# Reshaping a minibinder against HPr

The target was the bacterial phosphocarrier protein HPr.

Target sequence: MRCVDLRIVNKLGLHARASSKFIQVARQFRCNIEIGVRDGELVDAKGILNLLTLAAGKGTVLTLRVNGEDEEDALEALKSIIADRFGEAE

Starting minibinder: GPDEELSEEQQELLQEAADIKKELKRELRAYVRKNGDDDARRVVRQAMRQLEEFIRETFEEVEAQ

Co-folded model of the target and the binder:
Amino acid sequence: MRCVDLRIVNKLGLHARASSKFIQVARQFRCNIEIGVRDGELVDAKGILNLLTLAAGKGTVLTLRVNGEDEEDALEALKSIIADRFGEAE
Amino acid sequence: GPDEELSEEQQELLQEAADIKKELKRELRAYVRKNGDDDARRVVRQAMRQLEEFIRETFEEVEAQ
């Protein structure tokens, strides 16, 4: 099991398109993936409603928890798309 | 008019938006079925507001291409 804190860096944060890209990546992995605002409740990260209800804007620190056989690959992939601003120019 | 053809990139943007809308509505229906109270109503209103904004942003992006 891995648990890390990651900062949202894209201008629009976890809006619908960014959230969709997140779950598209998350669903490629078999492990359990959970996400929440730091110090908040963690929710299943493979559904778009849960991501949108976080209301995570730029600068928000999220806790990402991954648990399963492919957890390291999932962690690296999800860290990468967040650092890449979900492919957004800003 | 009817001679305004969408590029493949524009069609993909609109299809992506349609898929996200369909998935979100499916999840919202399931959520309401399980959580039929005032908290569920608030969650639905918030999610629908974000969906409407996303649809508007998608149309603006298509027009910009």

All structures and binding outcomes here were computed predictions, with no experiment behind them.

## Helix 1 and its neighbors

In round 1, changing the binder's leucine 28 to isoleucine and aspartate 37 to glycine produced tighter predicted binding than the start. Ile28, in helix 1, rested against target Leu49 as the leucine had, while loop position 37 had no lasting target contact before or after. The contacts did not explain the gain. Both substitutions were kept in what became the working design.

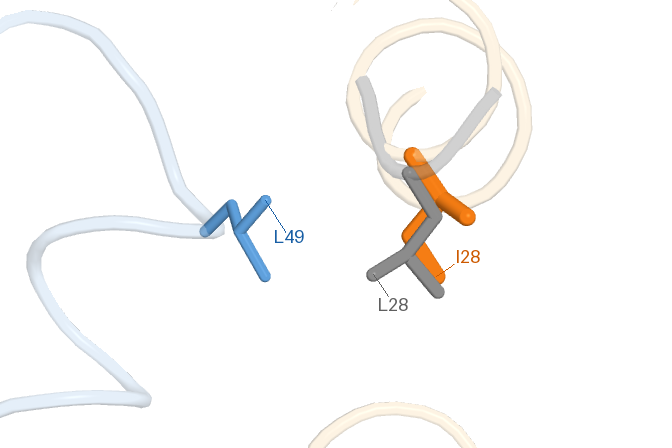
Leucine 28 to isoleucine beside target Leu49, with the old side chain gray, the new one orange and the target blue. These views use one predicted model apiece and draw its polar contacts as dashes; the discussion ignores those that don't recur across predictions.

Round 2 brought glutamate 16 to leucine and glutamate 27 to asparagine. The pair badly hurt predicted binding, and the binder could no longer be placed reliably. Binder Glu16 had formed a salt bridge with target Arg17. Binder Glu27 had bridged to target Arg27, lain against Gly47, Ile48 and Leu49, and hydrogen-bonded to the backbone of the latter two. Removing both negative charges probably left the two arginines poorly partnered.

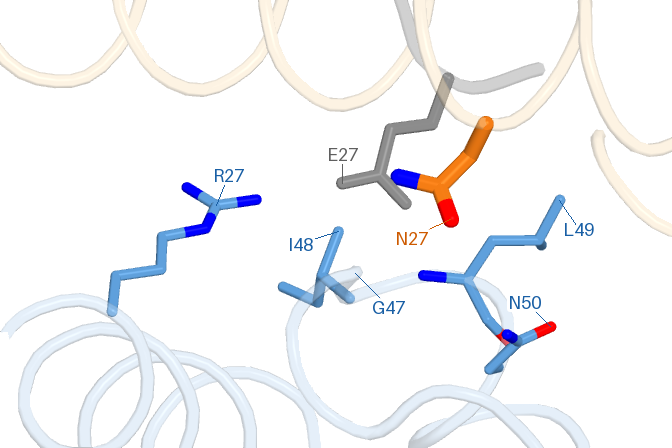
Glutamate 27 to asparagine, overlaid on the earlier pose near target Arg27 and Gly47 through Asn50.

Relative to the working design, round 3's isoleucine 20 to valine and glutamine 50 to glycine made a poorer predicted binder. Position 20 traded contact with target Ser20 for Ile48. In helix 2, Gln50 had leaned on target Leu52 and hydrogen-bonded to its backbone, whereas glycine only grazed Ala16 and Leu52. Binder Glu16 gained hydrogen bonds to target Ser20 and Gln24, and binder Val43 replaced Ile28 against target Leu49, apparently too little to offset the smaller side chains.

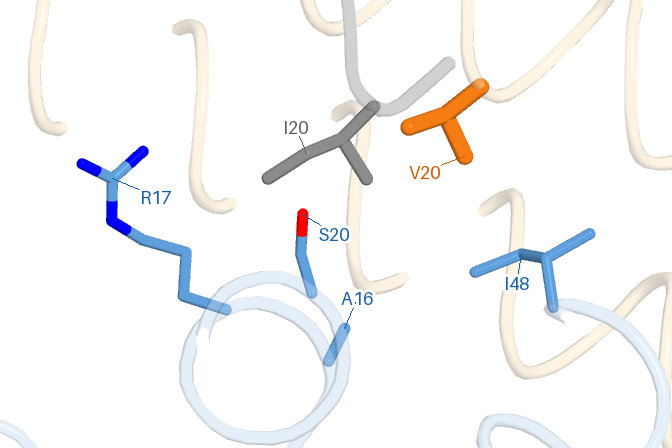
Isoleucine 20 to valine among target Ala16, Arg17, Ser20 and Ile48.

## Around the target's arginines

Round 4's variant, glutamate 27 to arginine with phenylalanine 54 to tyrosine, was predicted to be much weaker than the working design. No dependable binding arrangement emerged. The first substitution put a positive charge where an acid had paired with target Arg27. The second added a hydroxyl to a ring that had covered target Ala16 and Arg17. This round alone could not separate their effects.

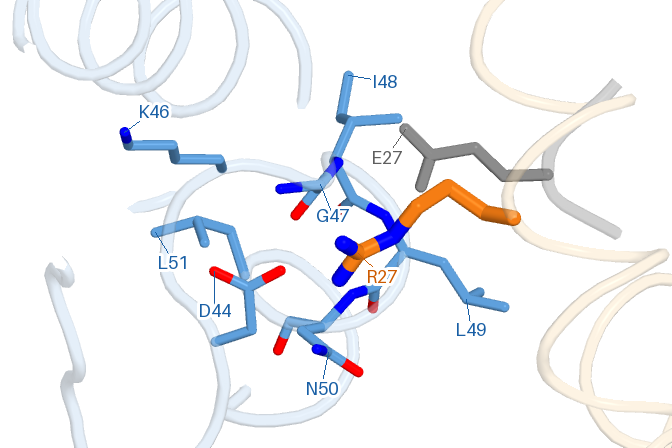
Glutamate 27 to arginine, overlaid on the earlier pose near target Asp44 and Lys46 through Leu51.

When leucine 13 to glutamine went into the binder in round 5, predicted affinity fell. Leu13, in helix 1, had only brushed target Arg17, and glutamine made no consistent contact. So light a touch hardly explained the loss, though leucine may have helped shelter the arginine's hydrocarbon stem.

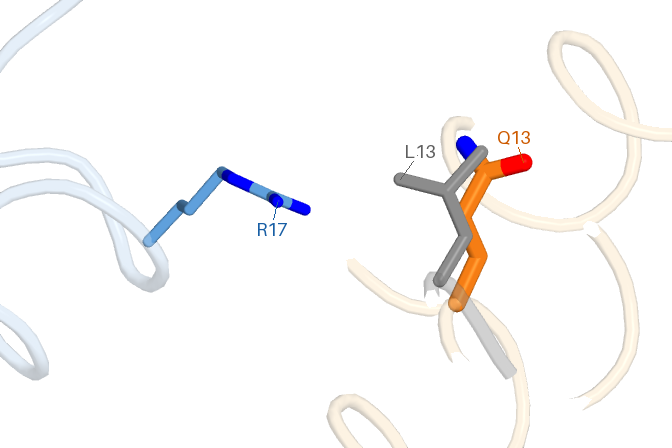
Leucine 13 to glutamine near target Arg17.

In round 6, glutamate 27 to arginine alone produced far looser predicted binding than the working design. The binder again had no trustworthy placement, so this substitution was enough to account for round 4. Arginine probably repelled target Arg27, and it could not replace a carboxylate in accepting hydrogen bonds from the backbone of target Ile48 and Leu49.

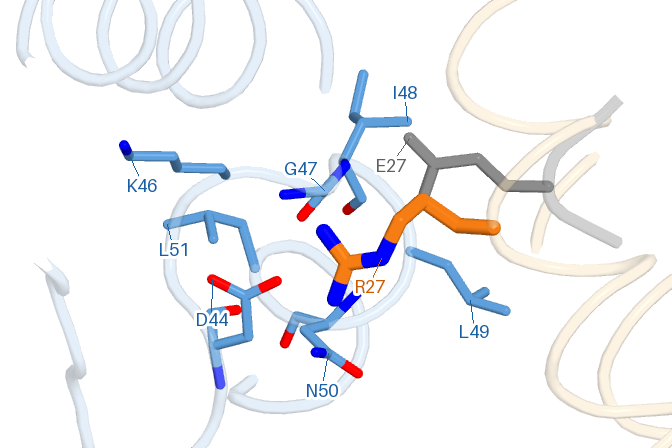
Glutamate 27 to arginine, superimposed on the earlier pose beside target residues including Gly47, Ile48 and Leu49.

## The hydrophobic patch and its edges

Round 7 tried glutamate 16 to aspartate and leucine 24 to asparagine. Together they severely harmed predicted binding and left the complex uncertain. Binder Leu24, in helix 1, had nestled among target Ile48, Leu49 and Leu52, a greasy patch that probably suited a polar amide poorly. Aspartate kept the charge at position 16 but shortened its reach toward target Arg17, which may also have mattered.

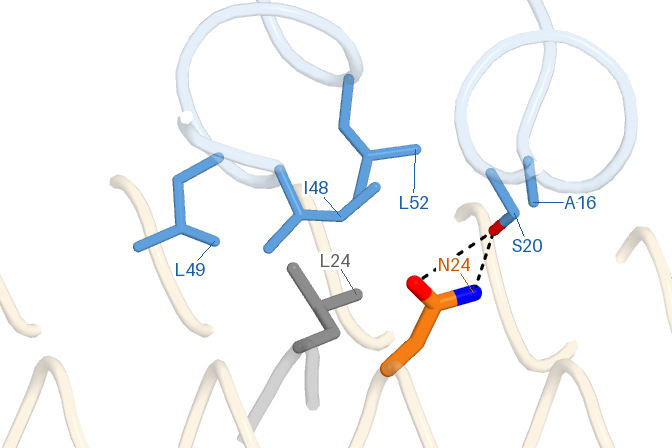
Leucine 24 to asparagine with target Ala16, Ser20, Ile48, Leu49 and Leu52.

Relative to the working design, valine 43 to isoleucine and glutamate 57 to arginine made a better predicted binder in round 8. Both sat in helix 2. Ile43 skimmed target Leu49 and Thr53, as valine had. Arg57 lightly reached target Leu12 and His15, whereas glutamate had held no contact, and binder Ile20 gained contact with target Ala16. The larger side chains may have filled out the interface edges, though neither could be credited alone. Both were carried forward.

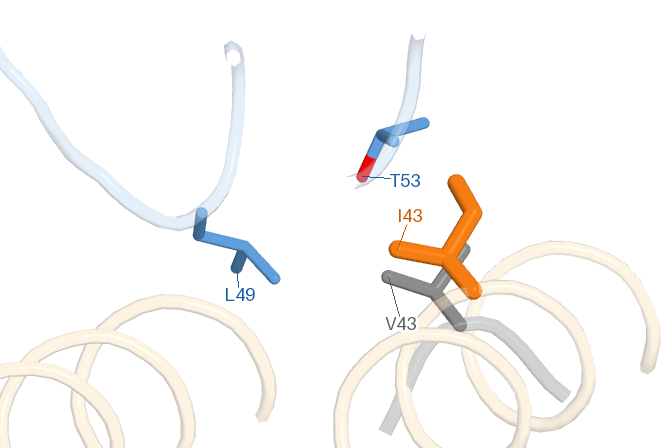
Valine 43 to isoleucine beside target Leu49 and Thr53.

Versus this updated design, round 9's variant, leucine 24 to methionine with glutamate 61 to arginine, was expected to be the weaker binder. Met24 kept target Ile48 but exchanged Leu49 and Leu52 for Ala16, while position 61 in helix 2 lost its salt bridge to target Arg17.

Other contacts shifted too. Binder Glu16, Ile20 and Glu23 picked up target Lys21, Arg17 and Ser20, respectively. However, Ile20 left target Ala16, and binder Glu27 lost target Gly47 and its hydrogen bond to the Ile48 backbone. Poorer hydrophobic fit, the reversed charge or both could have been responsible.

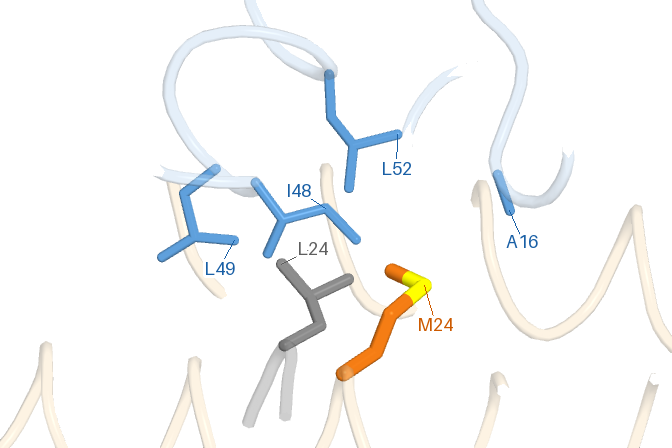
Leucine 24 to methionine among target Ala16, Ile48, Leu49 and Leu52.

## Where both helices meet the target

When glutamate 16 to alanine and phenylalanine 54 to serine were introduced in round 10, predicted affinity fell sharply. No credible docked arrangement remained. The substitutions removed a salt bridge to target Arg17 and the ring lying over target Ala16 and Arg17, probably stripping support from both helices at once.

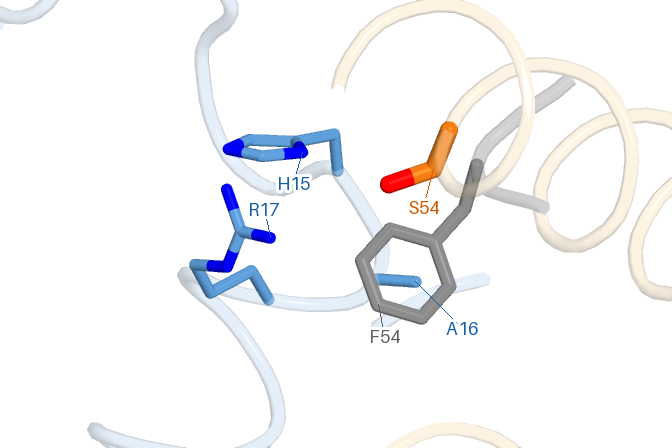
Phenylalanine 54 to serine, overlaid on the earlier pose near target His15, Ala16 and Arg17.

In round 11, glutamate 16 to glycine with phenylalanine 54 to methionine produced much looser modelled binding than the working design, again without a settled placement. Methionine preserved hydrophobic character, which cast suspicion on glycine: it removed the bridge to target Arg17 and tends to destabilize helices. Neither substitution was tested alone, however.

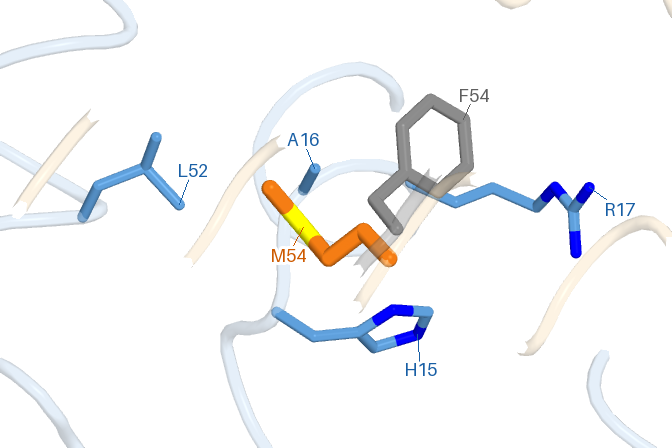
Phenylalanine 54 to methionine, overlaid on the earlier pose near target His15, Ala16, Arg17 and Leu52.

Round 12 turned to leucine 24 to histidine and glutamate 61 to threonine. They greatly hurt predicted binding, leaving the binder's position unresolved. Histidine's polar ring probably fitted poorly against target Ile48, Leu49 and Leu52, and threonine could not sustain the salt bridge to target Arg17.

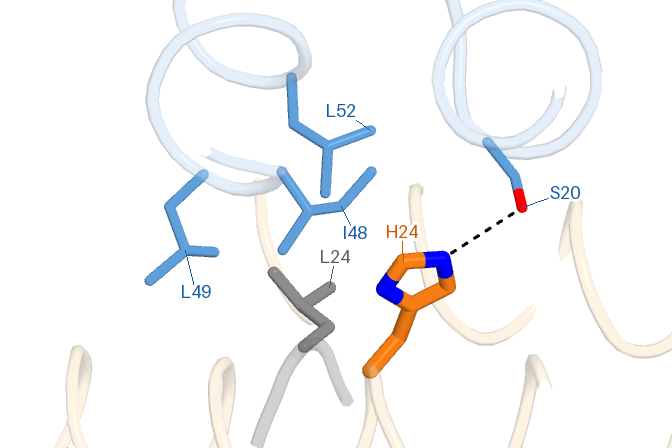
Leucine 24 to histidine with target Ser20, Ile48, Leu49 and Leu52.

Compared with the working design, round 13's glutamate 23 to alanine and glutamine 50 to valine made a far poorer predicted binder. The modelled complex was unreliable. Binder Glu23 had formed a salt bridge from helix 1 to target Arg27, and binder Gln50 had hydrogen-bonded to the backbone of target Leu52. Neither nonpolar replacement could supply those interactions, a plausible reason for the loss.

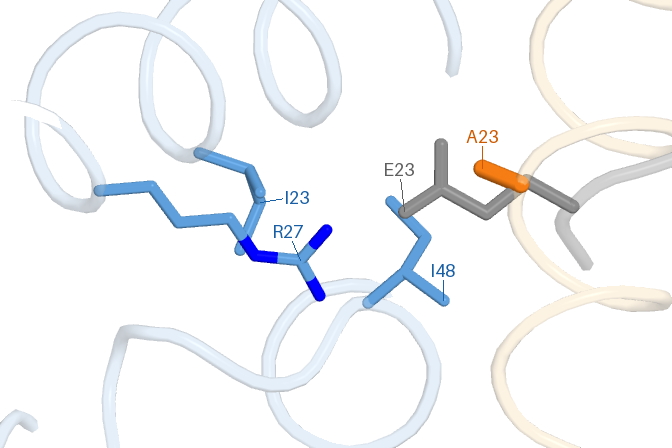
Glutamate 23 to alanine near target Ile23, Arg27 and Ile48.

Versus the working design, round 14's phenylalanine 54 to leucine variant was predicted to be the stronger binder. Leu54 still lay against target Ala16 and Arg17. Binder Ile20 gained contact with that arginine, binder Thr58 hydrogen-bonded to it, and binder Ile43 settled onto target Leu49. In exchange, the binder lost Glu16's nonpolar contact with Arg17, Ile28's contact with Leu49 and Gln50's hydrogen bond to target Leu52. A smaller hydrophobic side chain may have let helix 2 seat more snugly. Leu54 joined the working design.

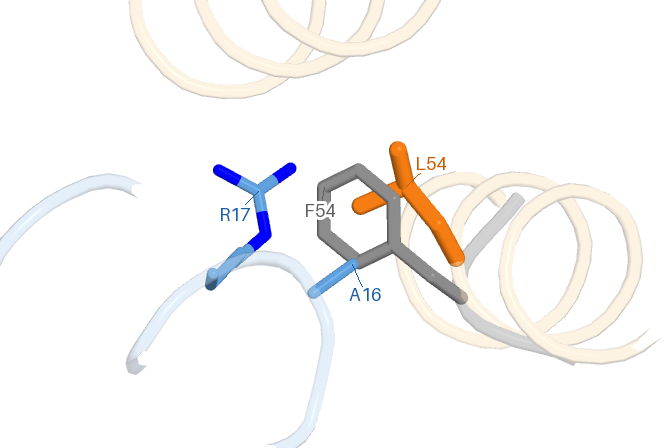
Phenylalanine 54 to leucine against target Ala16 and Arg17.

## Around target Leu49

When round 15 introduced alanine 17 to valine and tyrosine 31 to serine, predicted affinity dropped steeply. No convincing bound structure was found. Binder Tyr31, in helix 1, had covered target Leu49, a job serine was probably too small and polar to do. Binder Ala17 had only grazed target Arg17, but bulkier valine could have crowded it or weakened the helix.

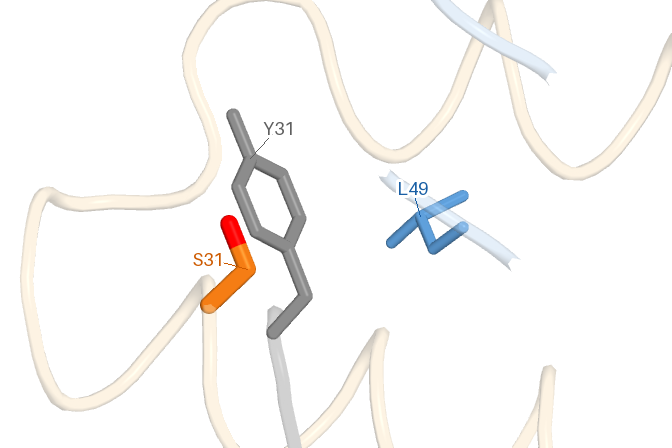
Tyrosine 31 to serine, overlaid on the earlier pose beside target Leu49.

In round 16, alanine 47 to glycine produced looser predicted binding than the working design. Both residues made only glancing contact with target Leu49, and binder Ile28 even regained its contact there. The contacts offered no clear explanation, though glycine may have made helix 2 less stable.

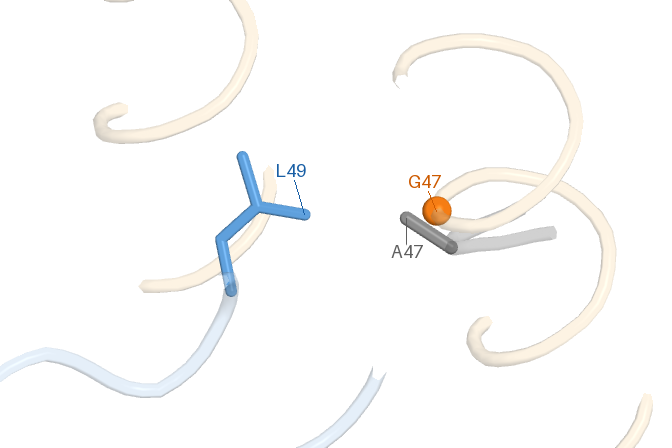
Alanine 47 to glycine near target Leu49.

## The whole interface

The best design came from round 14 and was predicted to bind far better than the start. It carried leucine 28 to isoleucine, aspartate 37 to glycine, valine 43 to isoleucine, phenylalanine 54 to leucine and glutamate 57 to arginine.

Final sequence: GPDEELSEEQQELLQEAADIKKELKREIRAYVRKNGGDDARRIVRQAMRQLEELIRRTFEEVEAQ

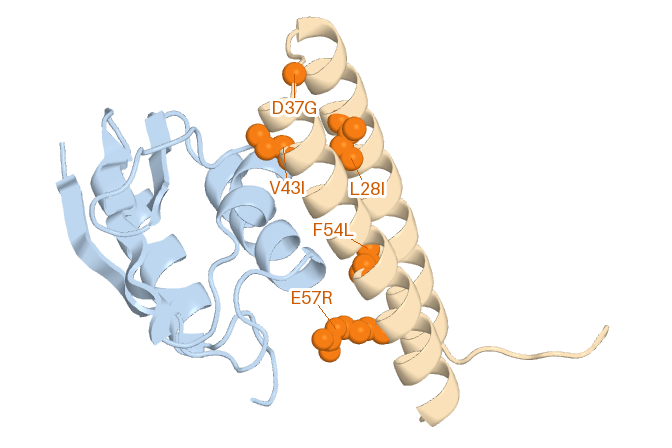
The final complex, with HPr pale blue, the binder pale orange and the side chains that differ from the start as orange spheres.

The predictions favored acids facing the target's arginines: binder Glu16 toward Arg17, and binder Glu23 and Glu27 toward Arg27. The evidence was clearest for Glu27, which also gripped the target backbone. Over target Ile48, Leu49 and Leu52, they favored binder Leu24, flanked by the nonpolar surfaces of Tyr31 and Ile43. Beside target Ala16 and Arg17, leucine outperformed phenylalanine at binder position 54, with Ile20 adding nearby contact. Along binder helix 2, Gln46 hydrogen-bonded to the backbone of target Leu52 and Thr53, Gln50 met target Leu52, Arg57 met target Leu12, and Thr58 hydrogen-bonded to target Arg17.

In the binder, the predictions disfavored arginine at position 27, glutamine at 13 and glycine at 47. With less certainty, because those substitutions came in pairs, they also argued against replacing Leu24, shrinking Tyr31 or Gln50, or giving up the glutamates at 16, 23 and 61.